Mutating a minibinder against a Planctomycetota GAF domain-containing protein

Target, a GAF domain-containing protein from Planctomycetota (possibly a single domain of it): MVGSPSASSVSSRETCAAGFLTAVDSPSHGIFGGYLLVDTVGRPLEFYCTAPIRVSRAQQILYGHTLESHLHGKQIGATLIEESSLEPRVVLTDLPAMLHAGIHTSVPLGLVKTNEEESSSCELGMLRIGSRSVRFDGNNESLVSLMRERLSFLDPQFDVAEPFERIRAAIEEAQKR

Starting binder: MRRRRRRVFAAEARYGGILFELVVLRIGDENFPIMKIRWRAESEEERREGREEIEEIARRGGLSEEEARFALRLAELLA

This is the structural model for those sequences.
């Protein structure tokens, strides 16, 4: 029991606890966005996938070094979050550029890291979940408290890095054949 | 700052235990297709007939042949 409120535990059997957002870069097809929404134990509720996005020459020229943030953060991530019919309590990504999706959304975003030696940034907040760390943009106490609360909806044994592998595998398999 | 976007196409098909939906957004001068897959209890029994429907809505939505194959394959994997 992870400290859930007693009354709300009966209200919904399919509460959307989290969304998992990533992208797959296929050199021959372009960039696919993937967004998996899950319940508190990681069962899939909805999955969103873009058609491959091909970067035009003009976009490469006009955006320069901001291209990754634009493609992952605003174009793919924000769009998928906005098109979702579910309202997750938190969105997690494994791509640093997708933290920018939060610029135009109210849902808290976190970056999942799999190694513990990469936690040297002092500008990002950090919380540990099992063997993973979740980073987020800001380190004030109210943001840390919010992130802790939202992450507490996930089952403690759920590996928050695993859904990204599911998304990538599905997209990569669907590209074949 | 935000580009204007609007939904220019939406259609859905049942396939196996999923509800497959194609939504095409227009963002600036480009179409932005999104395949949506939902697992629903009420859909578990009505499988089948979905392959041709997905191919048809992909065509109506303006997907290329390669994108349509991707959409169908994705639905097959997740059904």
């Amino acid at each position: 029991m992870v400290g859930s409120p007693s009354a709300s535990s009966v209200s919904s059997r399919e509460t959307c606890a989290a969304g998992f957002l990533t992208a797959v870069d296929s050199p021959s097809h372009g960039i696919f966005g993937g967004y998996l929404l899950v319940d508190t134990v990681g069962r899939p509720l909805e999955f969103y996938c873009t058609a491959p996005i091909r970067v035009s020459r003009a976009q490469q020229i006009l955006y320069g070094h901001t291209l990754e943030s634009h493609l992952h953060g605003k174009q793919i991530g924000a769009t998928l979050i906005e098109e979702s019919s579910l309202e997750p309590r938190v969105v997690l990504t494994d791509l640093p550029a997708m933290l920018h999706a939060g610029i135009h959304t109210s849902v808290p975003l976190g970056l999942v890291k799999t190694n513990e030696e990469e936690s040297s940034s002092c500008e990002l907040g950090m919380l540990r979940i099992g063997s993973r760390s979740v980073r987020f943009d800001g380190n004030n106490e109210s943001l840390v408290s919010l992130m802790r609360e939202r992450l507490s909806f996930l089952d403690p044994q759920f590996d928050v890095a695993e859904p990204f592998e599911r998304i990538r595998a599905a997209i990569e398999e669907a590209q074949k054949r | 700052m935000r580009r204007r976007r609007r939904r220019v196409f939406a259609a859905e098909a049942r396939y196996g235990g999923i509800l497959f939906e194609l939504v095409v957004l227009r963002i600036g001068d480009e179409n932005f297709p999104i395949m949506k897959i939902r697992w629903r209890a009420e859909s578990e029994e009505e499988r089948r007939e979905g392959r041709e429907e997905i191919e048809e809505i992909a065509r109506r939505g303006g997907l290329s042949e390669e994108e349509a194959r991707f959409a169908l394959r994705l639905a097959e994997l997740l059904a």

Every structure and outcome here is a computed prediction, with no binding measurement behind it.

Trial 1. The binder mutations Arg7Asn, Val23Met, Glu30Gln and Arg73Ala are predicted to be neutral together, so the starting design remains the incumbent. Asn7 gives up a salt bridge to target Glu83. Ala73 still touches target Ala174 and no longer puts a positive charge beside target Arg177, so a lost attraction and a relieved repulsion may cancel. Binder positions 23 and 30 only graze the target, before and after.

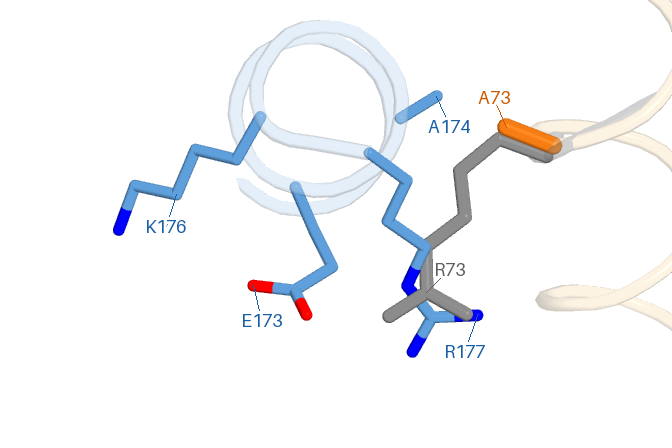
Arg73Ala near target Ala174 and Arg177, with the old side chain gray, the new one orange and target residues blue. Each close-up shows one of several predicted models, with close polar atoms joined by dashes; the text goes by what most predictions agree on, which may be fewer bonds.

Trial 2. Arg4Phe with Arg5Tyr is superior by the score, and the pair becomes the new incumbent. In this binder loop, Arg4 had no stable contact, whereas Phe4 lies against target Lys74, Ala78, Thr79 and His104. Tyr5 trades salt bridges with target Glu82 and Glu83 for packing against Thr79 and Glu83, plus a hydrogen bond to the latter. Covering this helical surface with rings seems worth more than exposed charge pairs, though the two contributions cannot be separated.

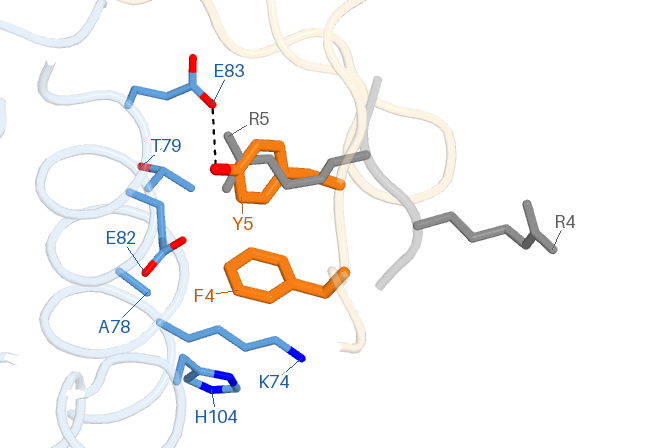
Arg4Phe and Arg5Tyr beside target Lys74, Ala78, Thr79, Glu82, Glu83 and His104.

Trial 3. Ala11Lys and Trp39Phe leave the score essentially unchanged and are not kept. Binder position 11 makes no lasting contact in either form. Phe39, on the binder's third strand, touches the same target stretch as tryptophan did, Pro44 to Phe47, and adds a backbone hydrogen bond with Leu45. One ring appears to be enough here.

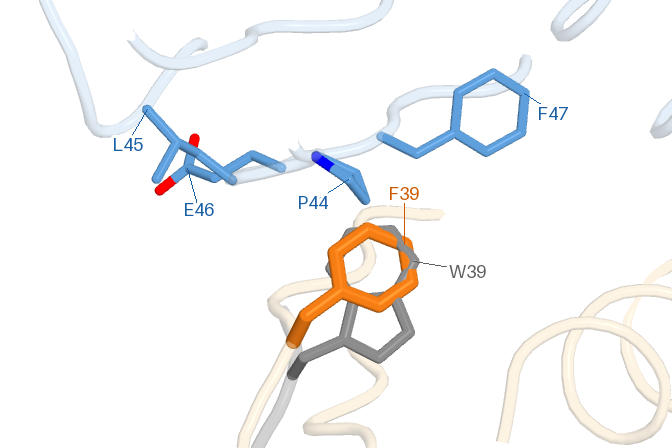
Trp39Phe against target Pro44, Leu45, Glu46 and Phe47.

Trial 4. Val23Phe, Met35Arg, Arg38Met and Phe70Tyr are predicted to be strongly deleterious. The model cannot place this binder reliably, so its new contacts are unknown. In the incumbent, Met35 rests on target Thr50 and Ala51, and Phe70 sits among target Phe32, Cys49, Ile171, Ala174 and Gln175. A charge or a hydroxyl could be costly in these largely nonpolar surroundings, but that is conjecture.

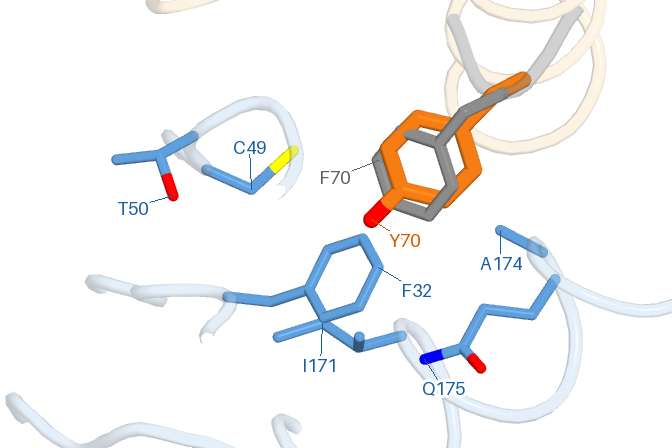
Phe70Tyr with target Phe32, Cys49, Thr50, Ile171, Ala174 and Gln175.

Trial 5. The combination of Phe4Arg, Tyr5Arg, Ile34Val and Glu67Phe is inferior by the score. Arg4 loses all the phenylalanine's packing, while Arg5 bonds to target Lys74, Thr79 and Glu82. Val34 adds contact with target Tyr48, and Phe67 extends from target Ala51 to Thr50 and Pro52, although binder Met35 slips off Thr50 and Ala51. The gains apparently cannot offset the losses, notably the two loop rings.

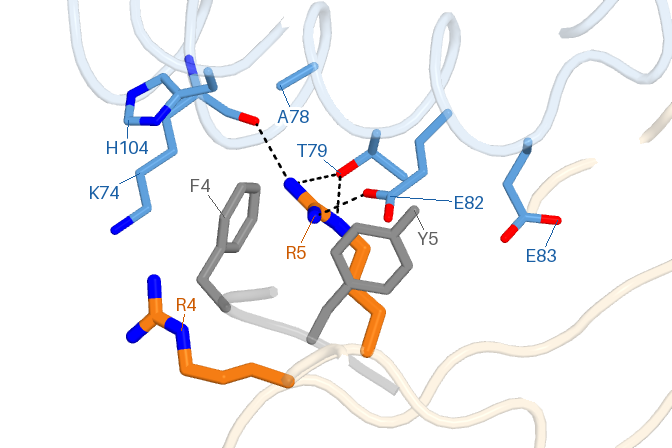
Phe4Arg and Tyr5Arg near target Lys74, Thr79, Glu82 and Glu83.

Trial 6. Pairing Ile27Arg with Arg73Phe is predicted to be deleterious. Binder position 27 goes from brushing the target to no stable contact. Phe73 keeps target Ala174 and Arg177 but loses Lys176, whose backbone the arginine hydrogen-bonded. Elsewhere, binder Phe4 leaves target Ala78, Thr79 and His104. Since alanine at 73 was tolerated in trial 1, the lost hydrogen bond is unlikely to be the whole explanation.

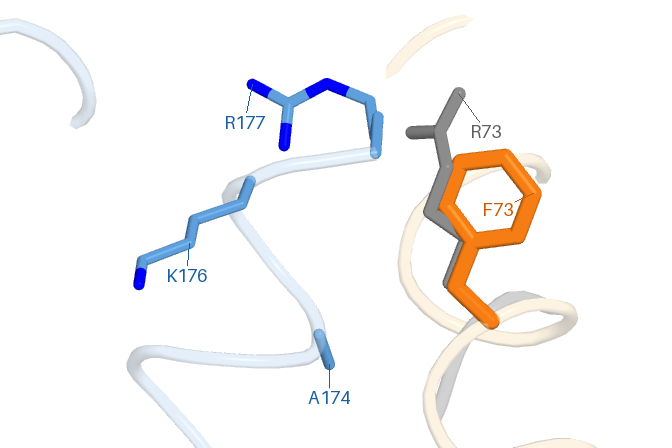
Arg73Phe beside target Ala174, Lys176 and Arg177.

Trial 7. With Phe4Arg, Tyr5Arg, Val23Thr and Asn31Asp, the design is inferior to the incumbent by the score. Arg5 recovers its salt bridges to target Glu82 and Glu83, but Arg4 again finds no steady partner. Binder positions 23 and 31 have little or no contact either way. This supports the reading of trial 2 that the loop gains more from aromatic packing than from charge.

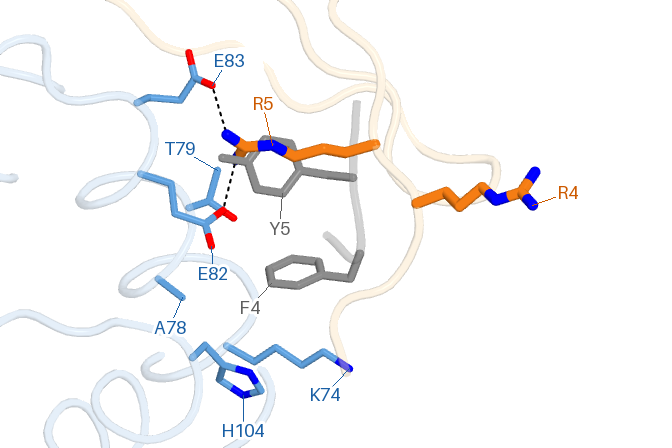
Phe4Arg and Tyr5Arg with target Ala78, Thr79, Glu82, Glu83 and His104.

Trial 8. Val23Trp, Phe32Tyr, Lys36Arg and Leu77Ala prove deleterious in the prediction. Trp23 reaches target Tyr48, and Arg36 adds a salt bridge to target Glu46 and hydrogen bonds to Tyr48 and Ser85. Binder Tyr32 hydrogen-bonds to target Gln75 but leaves Thr50, and the shorter Ala77 loses target Ala170. New polar bonds must repay the cost of displacing water, so they may not compensate for lost packing.

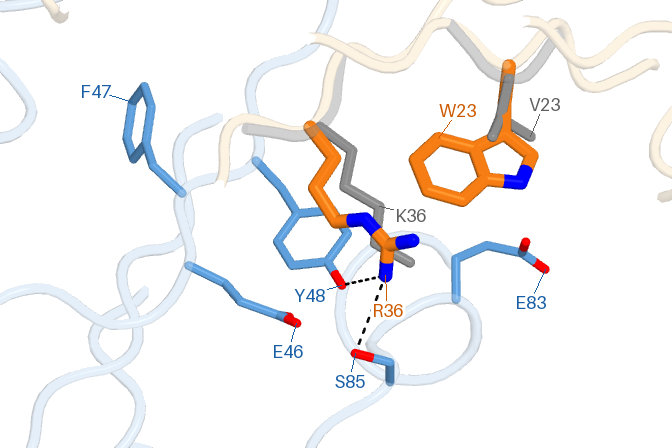
Lys36Arg and Val23Trp near target Glu46, Tyr48, Glu83 and Ser85.

Trial 9. Phe4Asn plus Met35Asn is inferior by the score. Asn4 retains only a faint contact with target Lys74. Asn35 preserves the strand pairing with target Cys49 and adds a hydrogen bond to that residue's backbone, but no longer covers Thr50 and Ala51. Both mutations replace a sizeable nonpolar group with a short amide, and either could be responsible.

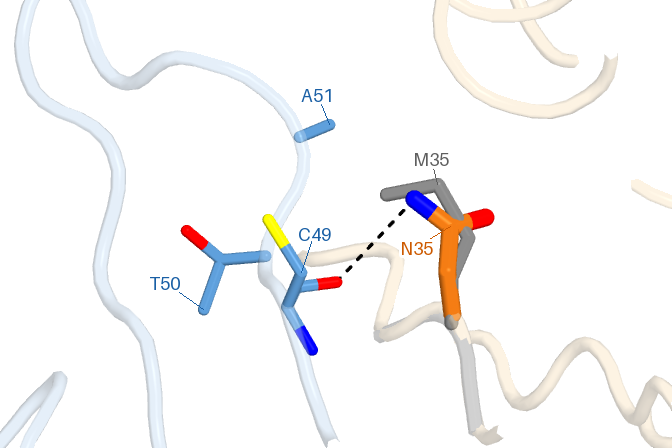
Met35Asn opposite target Cys49, Thr50 and Ala51.

Trial 10. Arg3Trp and Met35Pro are predicted to be highly deleterious. Binder position 3 merely shifts its glancing contacts from target Glu82 and Glu83 to Lys74 and His104. Pro35 still makes a backbone hydrogen bond with target Cys49 but abandons Thr50 and Ala51. Proline has no backbone NH and fits poorly in a paired strand, making it the likelier cause.

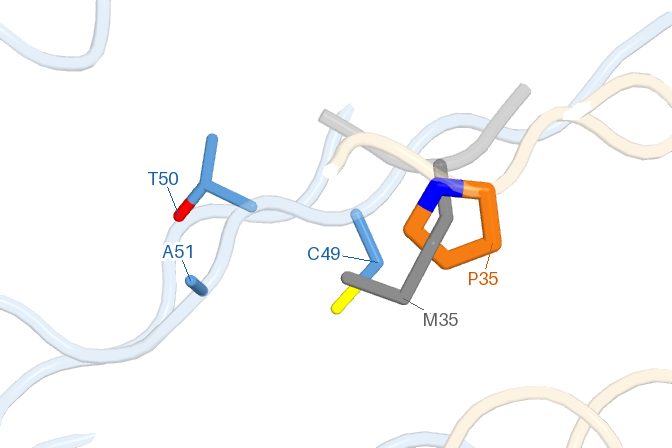
Met35Pro next to target Cys49, Thr50 and Ala51.

Trial 11. Phe32Arg, Ile37Leu, Arg38Ile and Phe70Gly give a design that is far inferior by the score. Gly70 nearly vacates the site between target Phe32, Cys49 and Ile171, and glycine also tends to destabilize helices. Binder Arg32 hydrogen-bonds to target Gln75 but loses Thr50. Leu37 and Ile38 keep their target partners, Phe47 and Glu46, which points suspicion at the removal of the two phenylalanines.

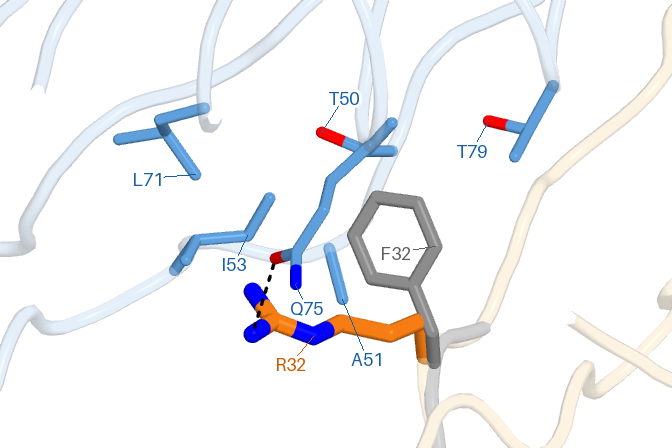
Phe32Arg among target Thr50, Ala51, Ile53, Gln75 and Thr79.

Trial 12. The set Phe32Glu, Phe70Ile, Arg73Trp and Leu78Phe is predicted to be deleterious. Binder Glu32 gains a hydrogen bond to target Thr79 but gives up Thr50 and Ile53. Ile70 keeps target Phe32 and shifts toward His29 and Pro52, leaving Cys49, Ile171, Ala174 and Gln175. Trp73 exchanges target Lys176 for Gln175, and Phe78 adds target Ala170. Position 70 may need the shape of phenylalanine as well as its hydrophobicity.

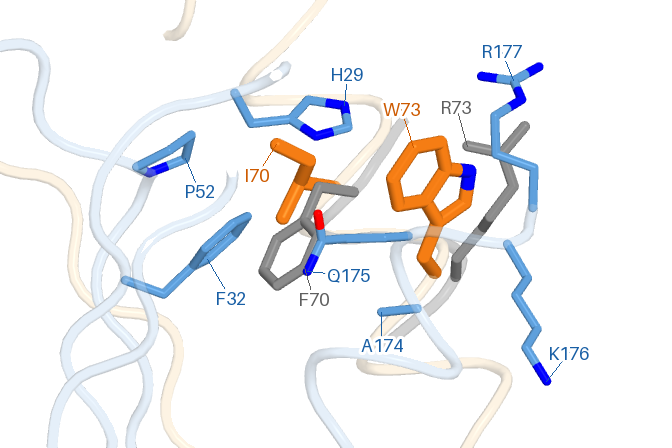
Phe70Ile and Arg73Trp with target His29, Phe32, Pro52, Ala174, Gln175 and Arg177.

Trial 13. Phe4Trp, Pro33Trp, Arg38Tyr and Arg73Trp are together inferior by the score. Trp4 keeps the phenylalanine's contacts, adds target Glu82 and hydrogen-bonds to Thr79. Tyr38 stays on target Glu46, while Trp73 loses Lys176. Trp33 reaches target Thr50, but binder Met35 loses both Thr50 and Ala51, possibly crowded out by the new ring. The contacts do not settle the cause.

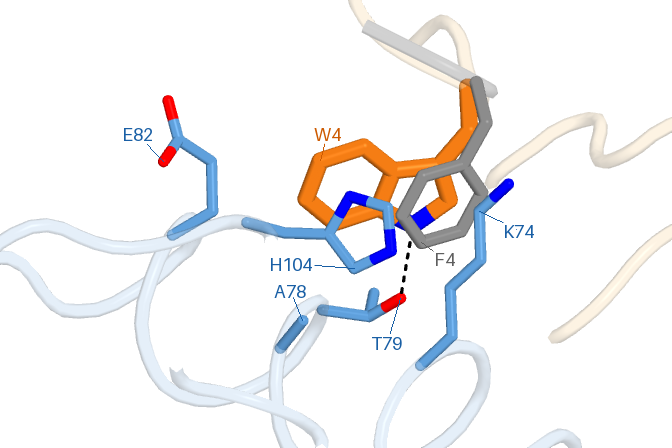
Phe4Trp against target Lys74, Ala78, Thr79, Glu82 and His104.

Trial 14. The prediction for Tyr5Arg with Leu72Glu is deleterious. Arg5 forms a salt bridge with target Glu82 but gives up Thr79 and Glu83, and binder Phe4 loses Ala78, Thr79 and His104. Tyr5 may therefore help seat its neighbor. Binder position 72 has no steady target contact, although a glutamate there could affect the binder's own fold.

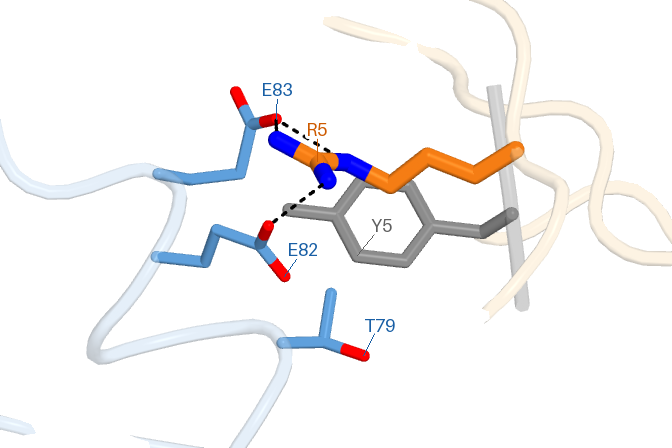
Tyr5Arg near target Thr79, Glu82 and Glu83.

Trial 15. Val23Thr, Met35Phe, Arg38Phe and Trp39Phe are predicted to be beneficial, and all four enter the incumbent. Phe35 keeps the backbone pairing with target Cys49 and covers Thr50 and Ala51. Phe38 lies on target Glu46, Phe39 keeps Pro44 to Glu46 but loses Phe47, and Thr23 remains peripheral. Binder Lys36 gains a salt bridge to target Glu83. Such similar contacts do not readily explain the gain, though phenylalanine suits strands and may cover this surface more snugly.

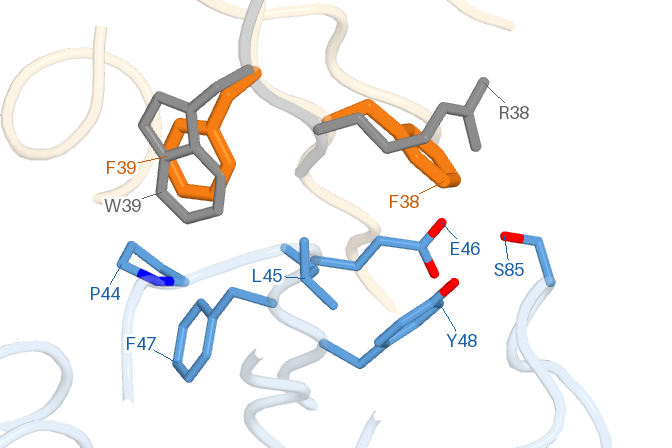
Arg38Phe and Trp39Phe along target Pro44, Leu45, Glu46, Phe47 and Tyr48.

Trial 16. Tyr5Thr, Ile34Val, Arg69Glu and Leu74Phe are inferior by a wide margin in the score. Glu69 turns a like-charge encounter with target Arg177 into a salt bridge, and binder Val34 and Phe74 keep their predecessors' partners. Thr5, however, loses target Glu82 and Glu83 and scarcely reaches Thr79, which binder Phe4 and Leu25 also leave. A loosened loop is a plausible cause, though crowding by Phe74 cannot be excluded.

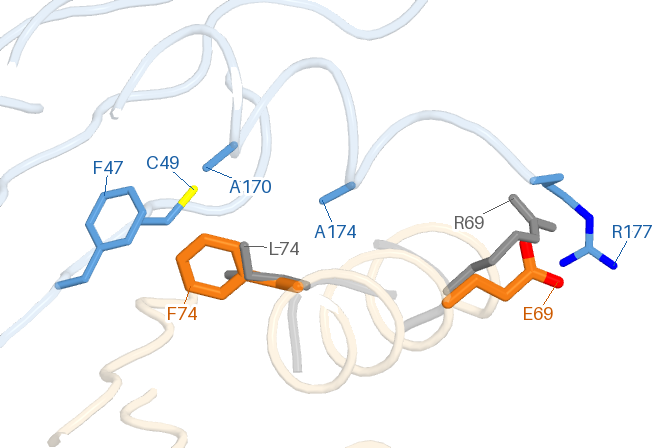
Arg69Glu and Leu74Phe with target Phe47, Cys49, Ala174 and Arg177.

Trial 17. Glu42Leu with Leu77Ile is predicted to be neutral, and the incumbent stands. Binder position 42 lies in a loop with no stable target contact. Ile77 keeps target Glu173 and swaps Ala170 for Ala174, seemingly an even exchange between similar nonpolar side chains.

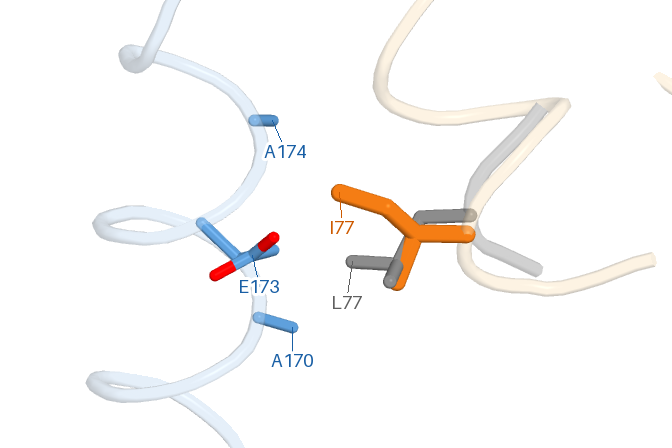
Leu77Ile beside target Ala170, Glu173 and Ala174.

Trial 18. Ala71Gly with Leu77Ile is inferior by the score. Ile77 makes the same contacts as in trial 17, which directs attention to Gly71. That position has no steady target contact, so the interface offers no direct explanation. Glycine may weaken the binder helix that presents Phe70 and Leu74.

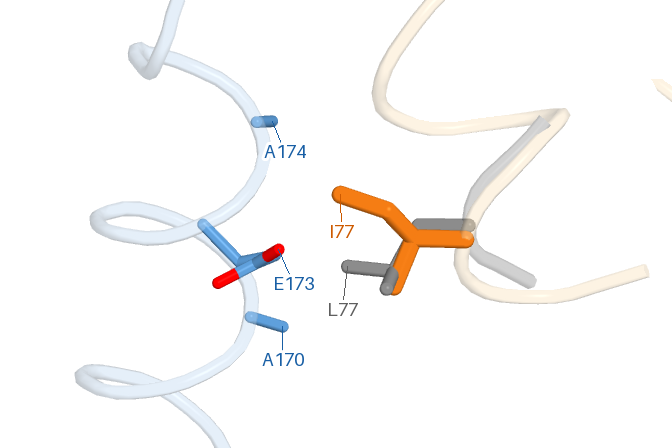
Leu77Ile facing target Ala170, Glu173 and Ala174.

The best design overall comes from trial 15 and carries Arg4Phe, Arg5Tyr, Val23Thr, Met35Phe, Arg38Phe and Trp39Phe. It is far superior to the start by the score, and its interface is modelled with confidence.

Final binder: MRRFYRRVFAAEARYGGILFELTVLRIGDENFPIFKIFFRAESEEERREGREEIEEIARRGGLSEEEARFALRLAELLA

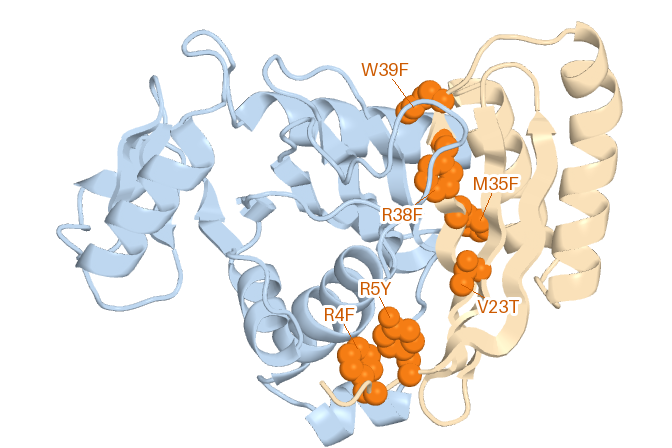
The final complex, with the target pale blue, the binder pale orange and side chains that differ from the start as orange spheres.

The predictions favor a binder that engages three parts of this target. First, a strand pairs its backbone with target Phe47, Cys49 and Ala51 through binder positions 37, 35 and 33. It does best with phenylalanine at 32 and a large nonpolar side chain at 35. Phenylalanine also suits 38 and 39, and Lys36 supplies a salt bridge to target Glu83.

Second, a loop covers the target helix from Lys74 to Glu83, with phenylalanine at binder position 4 reaching His104 and tyrosine at 5 packing and hydrogen-bonding against Glu83. Third, a binder helix sets Phe70 among target Phe32, Cys49, Ile171 and Ala174. Leu74 and Leu78 meet target Phe47, and leucine or isoleucine at 77 meets Glu173.

Because mutations came in groups, these preferences are inferences. The predictions disfavor arginine at binder positions 4 and 5, polar residues at 32 and 35, proline at 35, large rings at 73, glycine in the contacting helix and replacement of Phe70. Above all, they discourage giving up well-fitted nonpolar packing for an extra salt bridge or hydrogen bond.